# A nanobody against an antibiotic biosynthesis monooxygenase

Target, an antibiotic biosynthesis monooxygenase from Alphaproteobacteria: MALLHTAHLRVREEAIEPFRVRLLRHAATSLEREEGCHRFDFSQERSDPTLFLLIEVYADDEALRIHRESAHYLAFRADVQDWVVERHWWFWNDCAPAPQNASGDGVSKEHSGSRIGS

Starting nanobody: DVQLQASGGGSVQAGGSLRLSCVASQNISSFDLMGWYRQVPGSQRERVALIFETVTNYAGSVEGRFTISRDNAKNSIYLQMNNLKPEDSAVYYCRADGTRYYWGQGTQVTVSS

In silico complex, binder last:
Amino acid sequence: MALLHTAHLRVREEAIEPFRVRLLRHAATSLEREEGCHRFDFSQERSDPTLFLLIEVYADDEALRIHRESAHYLAFRADVQDWVVERHWWFWNDCAPAPQNASGDGVSKEHSGSRIGS
Amino acid sequence: DVQLQASGGGSVQAGGSLRLSCVASQNISSFDLMGWYRQVPGSQRERVALIFETVTNYAGSVEGRFTISRDNAKNSIYLQMNNLKPEDSAVYYCRADGTRYYWGQGTQVTVSS
Repeated sequence: MALLHTAHLRVREEAIEPFRVRLLRHAATSLEREEGCHRFDFSQERSDPTLFLLIEVYADDEALRIHRESAHYLAFRADVQDWVVERHWWFWNDCAPAPQNASGDGVSKEHSGSRIGS
Repeated sequence: DVQLQASGGGSVQAGGSLRLSCVASQNISSFDLMGWYRQVPGSQRERVALIFETVTNYAGSVEGRFTISRDNAKNSIYLQMNNLKPEDSAVYYCRADGTRYYWGQGTQVTVSS
């Protein structure tokens, strides 16, 4: 079952352009090297260029595991580590009935790398 | 707030070994990326080693000599440093990334020739 992953990444103001360039390369690398990475898009918030939205679609749980365990993923995380100041991410099931190519929203649960509670 | 306490630094002769430890005040399963950085006075901090789940990344200058590991039960990460060289002398800092990013206090490593 296809997996939709979305994330919000906030970067330092001085890092907007270098982060955008690096993220573009990471998106291209993921699509090129991972058979199971079906979509990797990103956008900036209209009023706040420090905030990026990532939209990723994987063929299944195994495709997501391959992405997260890849050397290029860790290289990306390492390269942007000092630019990113806050990160939130979510995993979504496809809706039923799904739009074509699993680009729609589903039921979500916030996952910030781990539950950061009170 | 999360606190990270680094320890295990000290003085050693070139060719020697040290093991650094970093203990978090919270369960480290809340962090997906952790690692070690080092800094020499007057220079920028440089990445030494990172760990994300089972995947590791090392600076080229330490690859093959240093090993990062993670022990969730002990709430810790470690850096095993073998075949130390004088250029490895620095203050070593641990870092943890989750929703927010945290730095530990440094631990000094001094390698004499």

The site combined a helical stretch of the target, from Arg68 to Asp82, with the strand that followed, including Arg87 and Trp89. The nanobody's CDR2 lay against the early part of that stretch, CDR1 reached Arg77, Arg87 and Trp89, and CDR3 met Gln81, Asp82 and the strand. Numbering runs sequentially along each chain and follows no antibody scheme.

All structures were computed, so every binding effect here is a prediction, not a measurement. Each round mutated the working design, the best one up to that point, and was compared with it.

## Charged residues in the three loops

Round 1 made R95S in CDR3, where the binder's Arg95 had packed on the target's Gln81, hydrogen-bonded to its backbone and formed a salt bridge with Asp82. The predicted effect on binding was detrimental. The variant had no reliable pose, but a short, neutral serine probably could not replace these interactions.

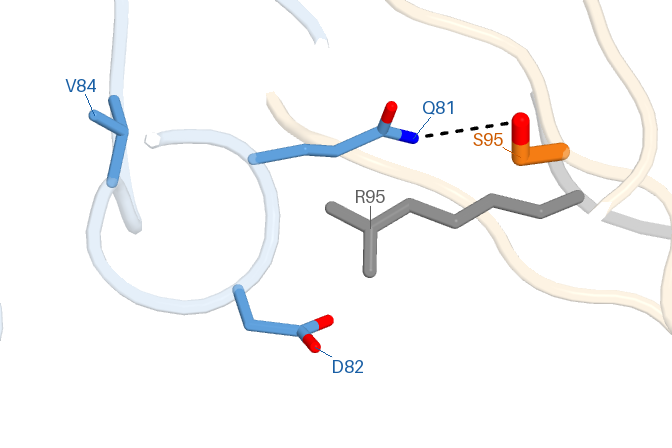
R95S near Gln81, Asp82 and Val84, with the old side chain gray, the new one orange and the target's residues blue. Here and below, any dashes link polar atoms that lie close in one sampled model; the description keeps to bonds found in a majority of the models.

Round 2 introduced E53A in CDR2, whose Glu53 had only grazed the target's Arg68. Bearing this substitution, the binder was predicted to bind less strongly. Its placement became uncertain, which so faint a contact did not explain.

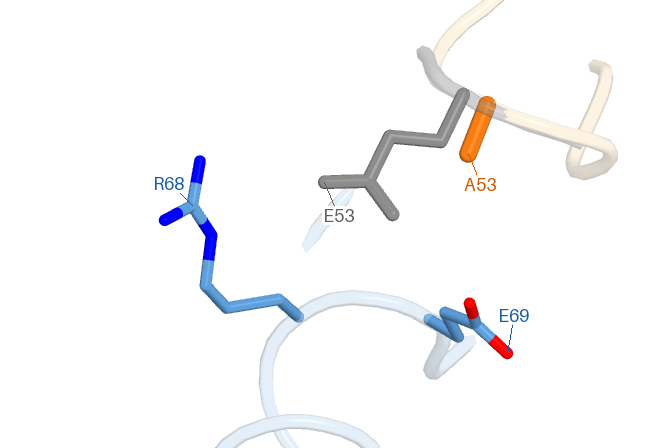
E53A beside the target's Arg68 and Glu69.

Round 3 combined D32E/G98L/R100Y. The binder's Asp32 had formed salt bridges with Arg77 and Arg87 and packed on Trp89; its Gly98 had brushed Arg87 and Trp89, and its Arg100 Val85 and Glu86. When binding was modelled, the result was a loss relative to the working design. No dependable complex emerged, and the three mutations could not be separated.

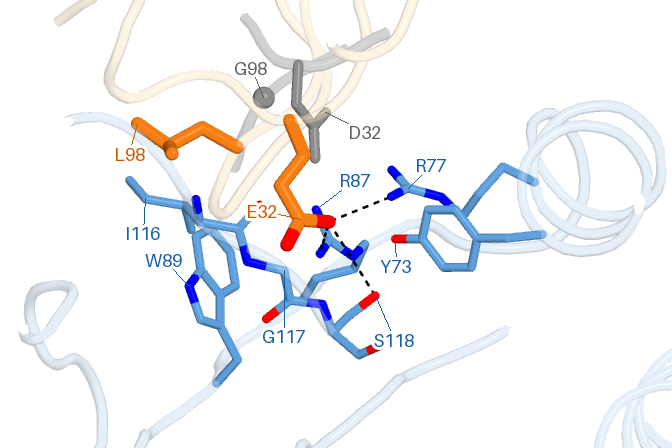
D32E and G98L, with target residues including Arg77, Arg87 and Trp89.

Round 4 tried R95K at the arginine that engaged the target's Gln81 and Asp82. Our model estimated that it diminished binding, and the pose was unresolved. Lysine kept the positive charge, so arginine's reach and its flat guanidinium group, with several hydrogen-bond donors, probably mattered too.

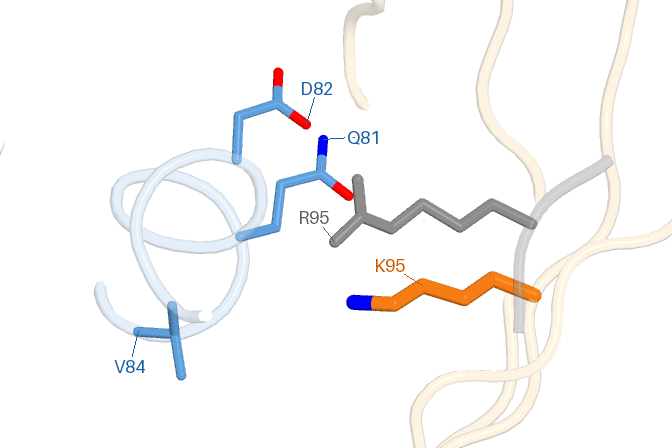
R95K near the target's Gln81, Asp82 and Val84.

Round 5 made S30P/D32N/F52Y. The binder's Ser30 had no lasting target contact, its Asp32 had paired with Arg77 and Arg87, and its Phe52 had rested on Arg68. The variant was expected to show weaker binding than the working design, and could not be placed with confidence. Losing the negative charge was one possible cause, alongside the proline's backbone constraint and the added hydroxyl.

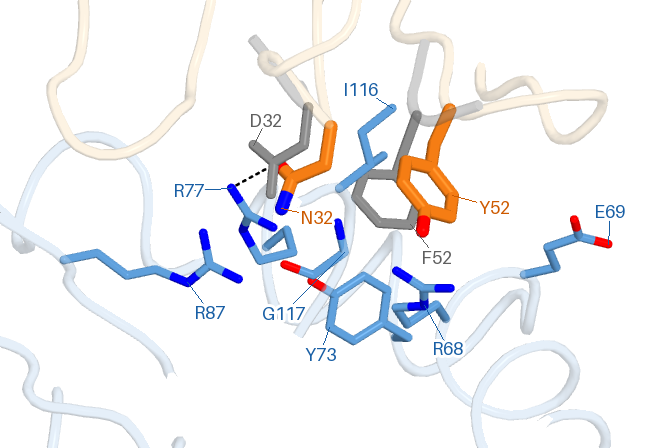
D32N and F52Y, with target residues including Arg68, Tyr73, Arg77 and Arg87.

Round 6 applied D32S alone to the aspartate that had bridged the target's Arg77 and Arg87. It made predicted binding weaker, with no settled pose. The starting design seemingly benefited from a short acidic side chain here, consistent with the losses in the glutamate and asparagine combinations.

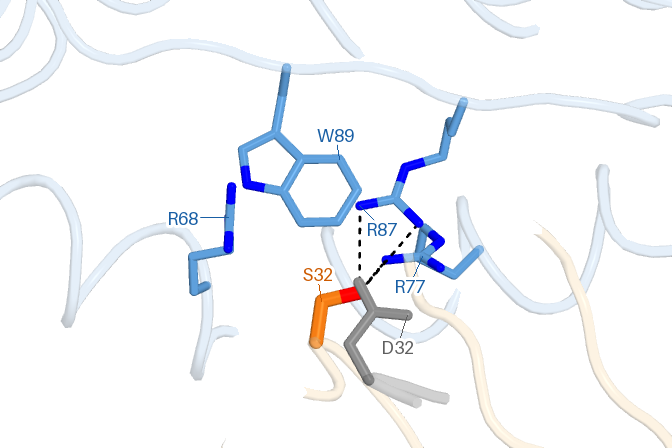
D32S among the target's Arg68, Arg77, Arg87 and Trp89.

## The CDR3 edge and the helix face

Round 7 introduced Y101E in CDR3, where Tyr101 had packed on the target's Val84. The predicted effect on binding was strongly favorable, and the variant became the working design. Glu101 only skimmed the target's Arg12, while the binder's Leu50 gained packing on Leu74. Removing the ring may have let the nanobody seat better, but these contacts hardly accounted for so large a gain.

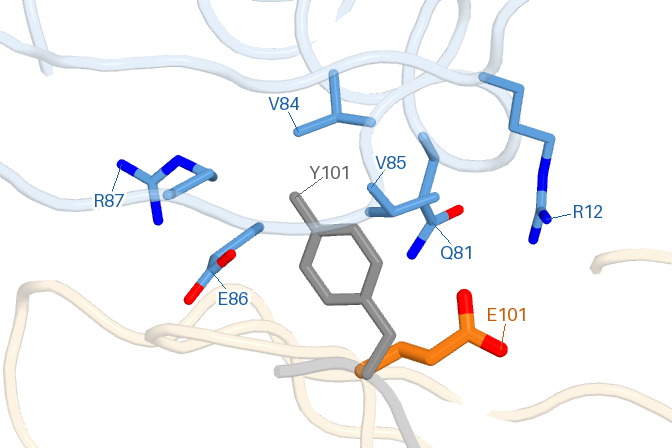
Y101E with the target's Arg12, Val84 and neighboring residues.

Round 8 made F52W in CDR2, where Phe52 now lay against the target's Arg68 and Tyr73. With this substitution, the binder was predicted to bind far less strongly. No trustworthy pose remained, perhaps because the larger indole ring did not fit against the helix.

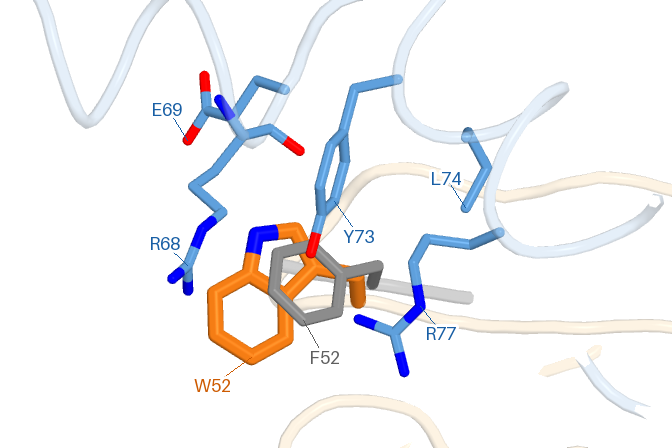
F52W near the target's Arg68, Glu69, Tyr73, Leu74 and Arg77.

Round 9 combined L50F/F52Y/T56I. The binder's Leu50 had packed on Leu74 and Ala78, its Phe52 on Arg68 and Tyr73, and its Thr56 had just reached Leu74. Modelling returned a large loss in binding relative to the working design, and an ill-defined complex. All three side chains grew, so crowding was plausible, though none could be singled out.

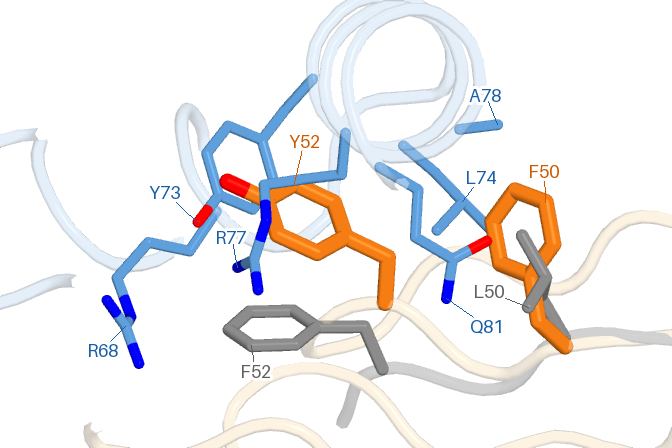
F52Y and L50F laid onto the earlier design's pose, with target residues including Arg68, Tyr73, Leu74 and Ala78.

Round 10 tested F52L, replacing the ring that touched the target's Arg68 and Tyr73. Our model estimated that binding was essentially unchanged, and the mutation was not kept. Leu52 packed on Tyr73, Leu74 and Arg77, suggesting that a branched hydrophobic side chain could serve about as well as phenylalanine.

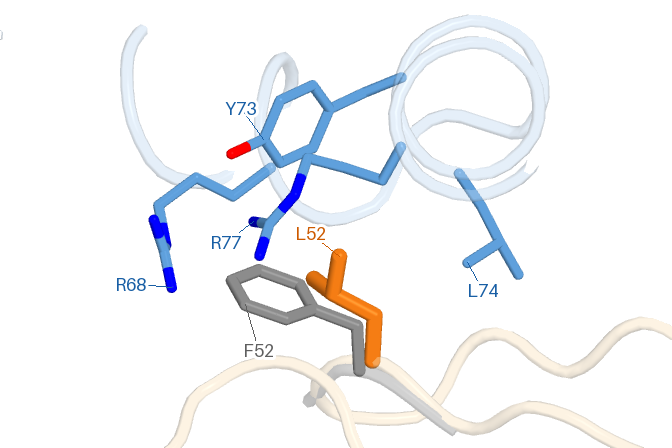
F52L beside the target's Arg68, Tyr73, Leu74 and Arg77.

## The aromatic patch and the helix flanks

Round 11 made F31Y in CDR1, where Phe31 had packed on the target's Arg68, Trp89 and Phe91. The variant was expected to bind more strongly than the working design, and it was carried forward. Tyr31 kept the same three partners. Its hydroxyl may have suited the partly polar surroundings, but the contacts did not reveal the source of the gain.

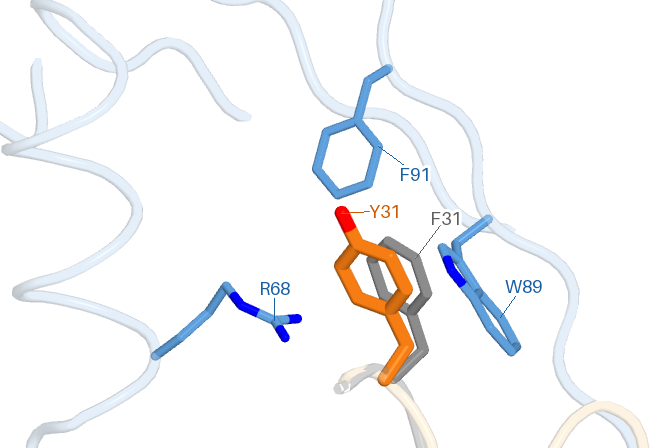
F31Y with the target's Arg68, Trp89 and Phe91.

Round 12 tried T56V in CDR2, at a threonine that had scarcely touched the target's Leu74. It made predicted binding no different and was set aside. Val56 was equally peripheral, so the hydroxyl was probably dispensable. Elsewhere, the binder's Ser30 lost a backbone hydrogen bond to Arg68, and its Glu53 no longer sat near the like-charged Glu69.

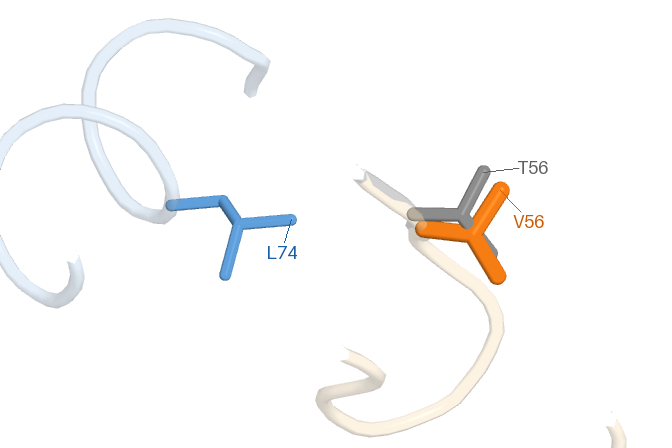
T56V next to the target's Leu74.

Round 13 introduced Y31L, exchanging the ring that lay on the target's Arg68, Trp89 and Phe91. The modelled effect on binding was detrimental. Leu31 held no consistent contact and the Ser30 bond to Arg68 disappeared, although the binder's Asp32 regained the salt bridges with Arg77 and Arg87 seen at the start. A broad, flat ring apparently suited this patch, where it could meet both aromatic and arginine side chains.

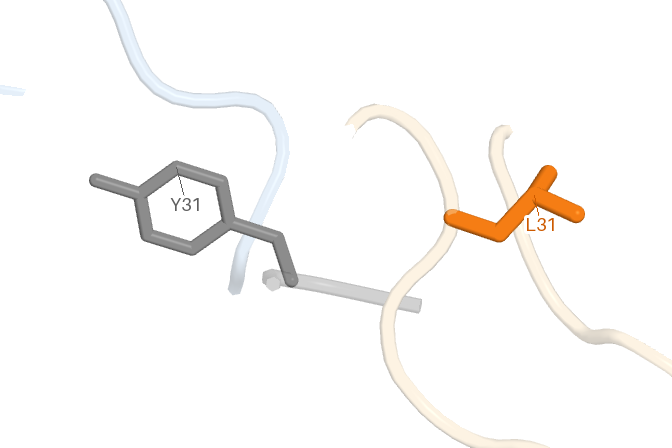
Y31L with the old binder laid onto the new pose, and no target residue close enough to be drawn.

Round 14 made R95H, with Arg95 still engaging the target's Gln81 and Asp82. Carrying histidine, the binder was predicted to bind much less strongly, and its position was uncertain. Short and mostly uncharged, histidine probably lacked the reach and bonding pattern of arginine, as serine and lysine had.

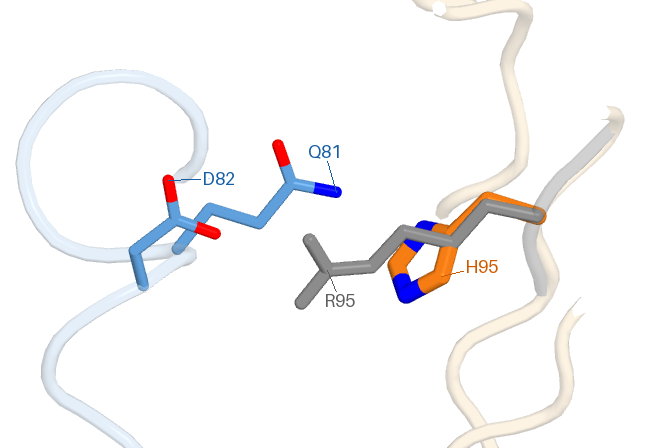
R95H laid onto the earlier design's pose, beside the target's Gln81 and Asp82.

## CDR2 and its neighbors along the helix

Round 15 combined F52L/V55T/E101H. The binder's Phe52 had packed on Arg68 and Tyr73, its Val55 on Glu69 and Leu74, and its Glu101 had grazed Arg12. The computed result was a gain in binding over the working design, and all three mutations were kept.

Leu52 packed on Glu69, Tyr73 and Leu74, while His101 brushed Val84. Thr55 hydrogen-bonded to both the side chain and backbone of Glu69, and the binder's Glu53 and Thr54 gained hydrogen bonds to the same residue. These came at the expense of the Ser30 bond to Arg68 and Leu33's packing on Gln81. The network around Glu69 was a plausible reason for the gain, since hydroxyls and backbone amides complement a carboxylate, but V55T was never tested alone.

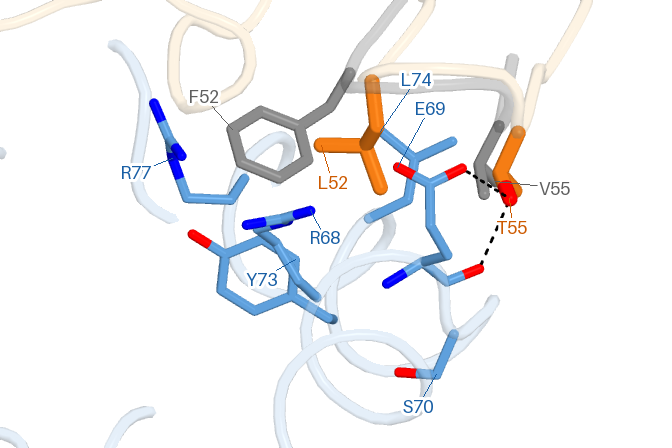
F52L and V55T, with target residues including Glu69, Tyr73 and Leu74.

Round 16 made S30N/Y31N/L33V in CDR1. Ser30 had lacked a stable contact, Tyr31 had packed on the target's Arg68, Trp89 and Phe91 and made a backbone hydrogen bond to Arg77, and Leu33 had packed on Arg77. Our model estimated that binding was greatly diminished.

Asn30 stayed unengaged, and Val33 touched Leu74 and Arg77. Asn31 bonded to Arg68 and kept the Arg77 and Trp89 contacts, but lost Phe91. In CDR2, Leu52 left Glu69 and Leu74, and Glu53 lost its bond to Glu69. Removing the ring may have contributed, as Y31L suggested, though it was not isolated here.

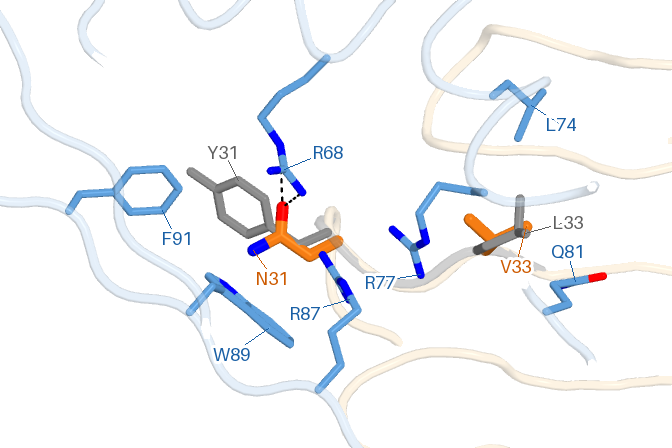
Y31N and L33V, with target residues including Arg68, Arg77, Trp89 and Phe91.

Round 17 introduced D32S/L50F/L52M. The binder's Asp32 by then only skimmed Trp89, its Leu50 packed on Leu74 and Ala78, and its Leu52 on Glu69, Tyr73 and Leu74. The variant was expected to show far weaker binding than the working design.

Ser32 grazed Arg77, Phe50 lay on Ala78 and Gln81, and Met52 lay on Tyr73 and Arg77. Both CDR2 replacements had left Leu74, and the binder's Glu53 and Thr54 lost their bonds to Glu69. The repacking may have displaced the loop, although D32S had also been unfavorable alone.

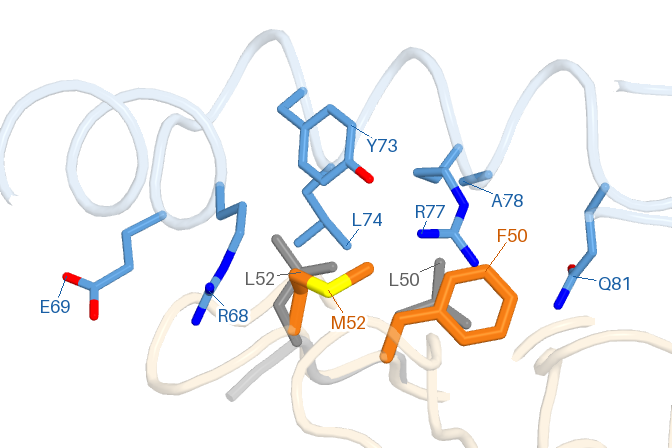
L52M and L50F, with target residues including Glu69, Tyr73, Leu74 and Ala78.

Round 18 made L52Y/E53N/D97T. The binder's Leu52 had packed on Glu69, Tyr73 and Leu74, and its Glu53 had bonded through its backbone to Glu69 despite their like charges. Its Asp97 had packed on and bonded to Gln81, with a backbone bond to Arg77. Together, the mutations made predicted binding much weaker.

Tyr52 bonded to Arg68 and packed on it and Tyr73, Asn53 bonded to Glu69, and Thr97 kept only the bond to Gln81. The binder's Leu33 and Arg95 added contacts with Gln81, and Thr55 with Leu74, but Thr54 lost its bonds to Glu69 and Thr55 lost one too. Erosion of that network probably outweighed any relief of charge repulsion.

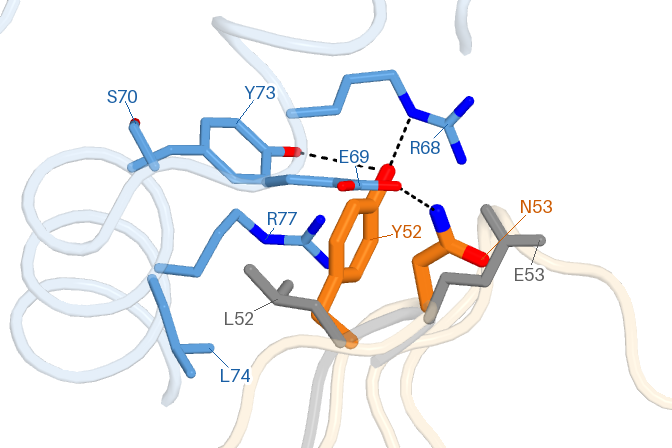
L52Y and E53N, with target residues including Arg68, Glu69 and Tyr73.

## The whole interface

The best design came from round 15 and differed from the start by F31Y/F52L/V55T/Y101H. It was predicted to bind far better than the starting nanobody, with a confidently modelled interface.

Final nanobody: DVQLQASGGGSVQAGGSLRLSCVASQNISSYDLMGWYRQVPGSQRERVALILETTTNYAGSVEGRFTISRDNAKNSIYLQMNNLKPEDSAVYYCRADGTRHYWGQGTQVTVSS

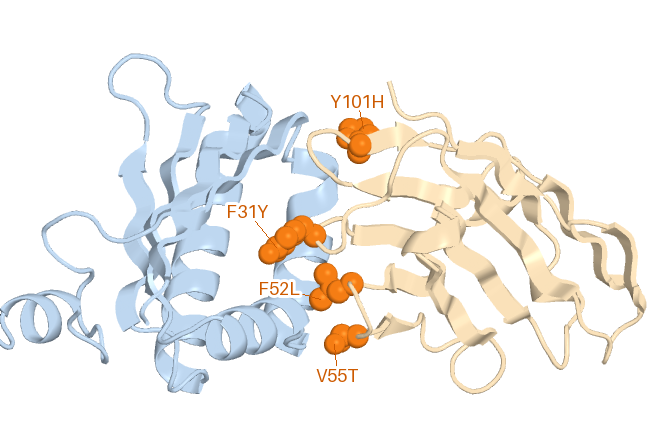
The final complex, with the target pale blue, the binder pale orange and the side chains that differ from the start as orange spheres.

The predictions favored arginine at binder position 95, facing the target's Gln81 and Asp82, with Tyr37 and Asp97 also bonding to Gln81. They favored an aromatic ring at 31, preferably tyrosine, against Arg68, Trp89 and Phe91. Along the helix, the best design placed leucines at 50 and 52 on Tyr73, Leu74 and Ala78, and threonines at 54 and 55 around Glu69, although these were not individually shown to be necessary. At the strand, the binder's Thr99 paired backbone to backbone with Arg87, and its Arg100 formed a salt bridge with Glu86.

The predictions argued against replacing Arg95, even with lysine, and against removing the ring at 31, putting tryptophan at 52 or alanine at 53. Phenylalanine at 50 and tyrosine at 52 appeared only in losing combinations. Asp32 was best left alone, although its salt bridges did not persist. Position 101 did much better with glutamate than with its original tyrosine and later accepted histidine, with neither making close contact.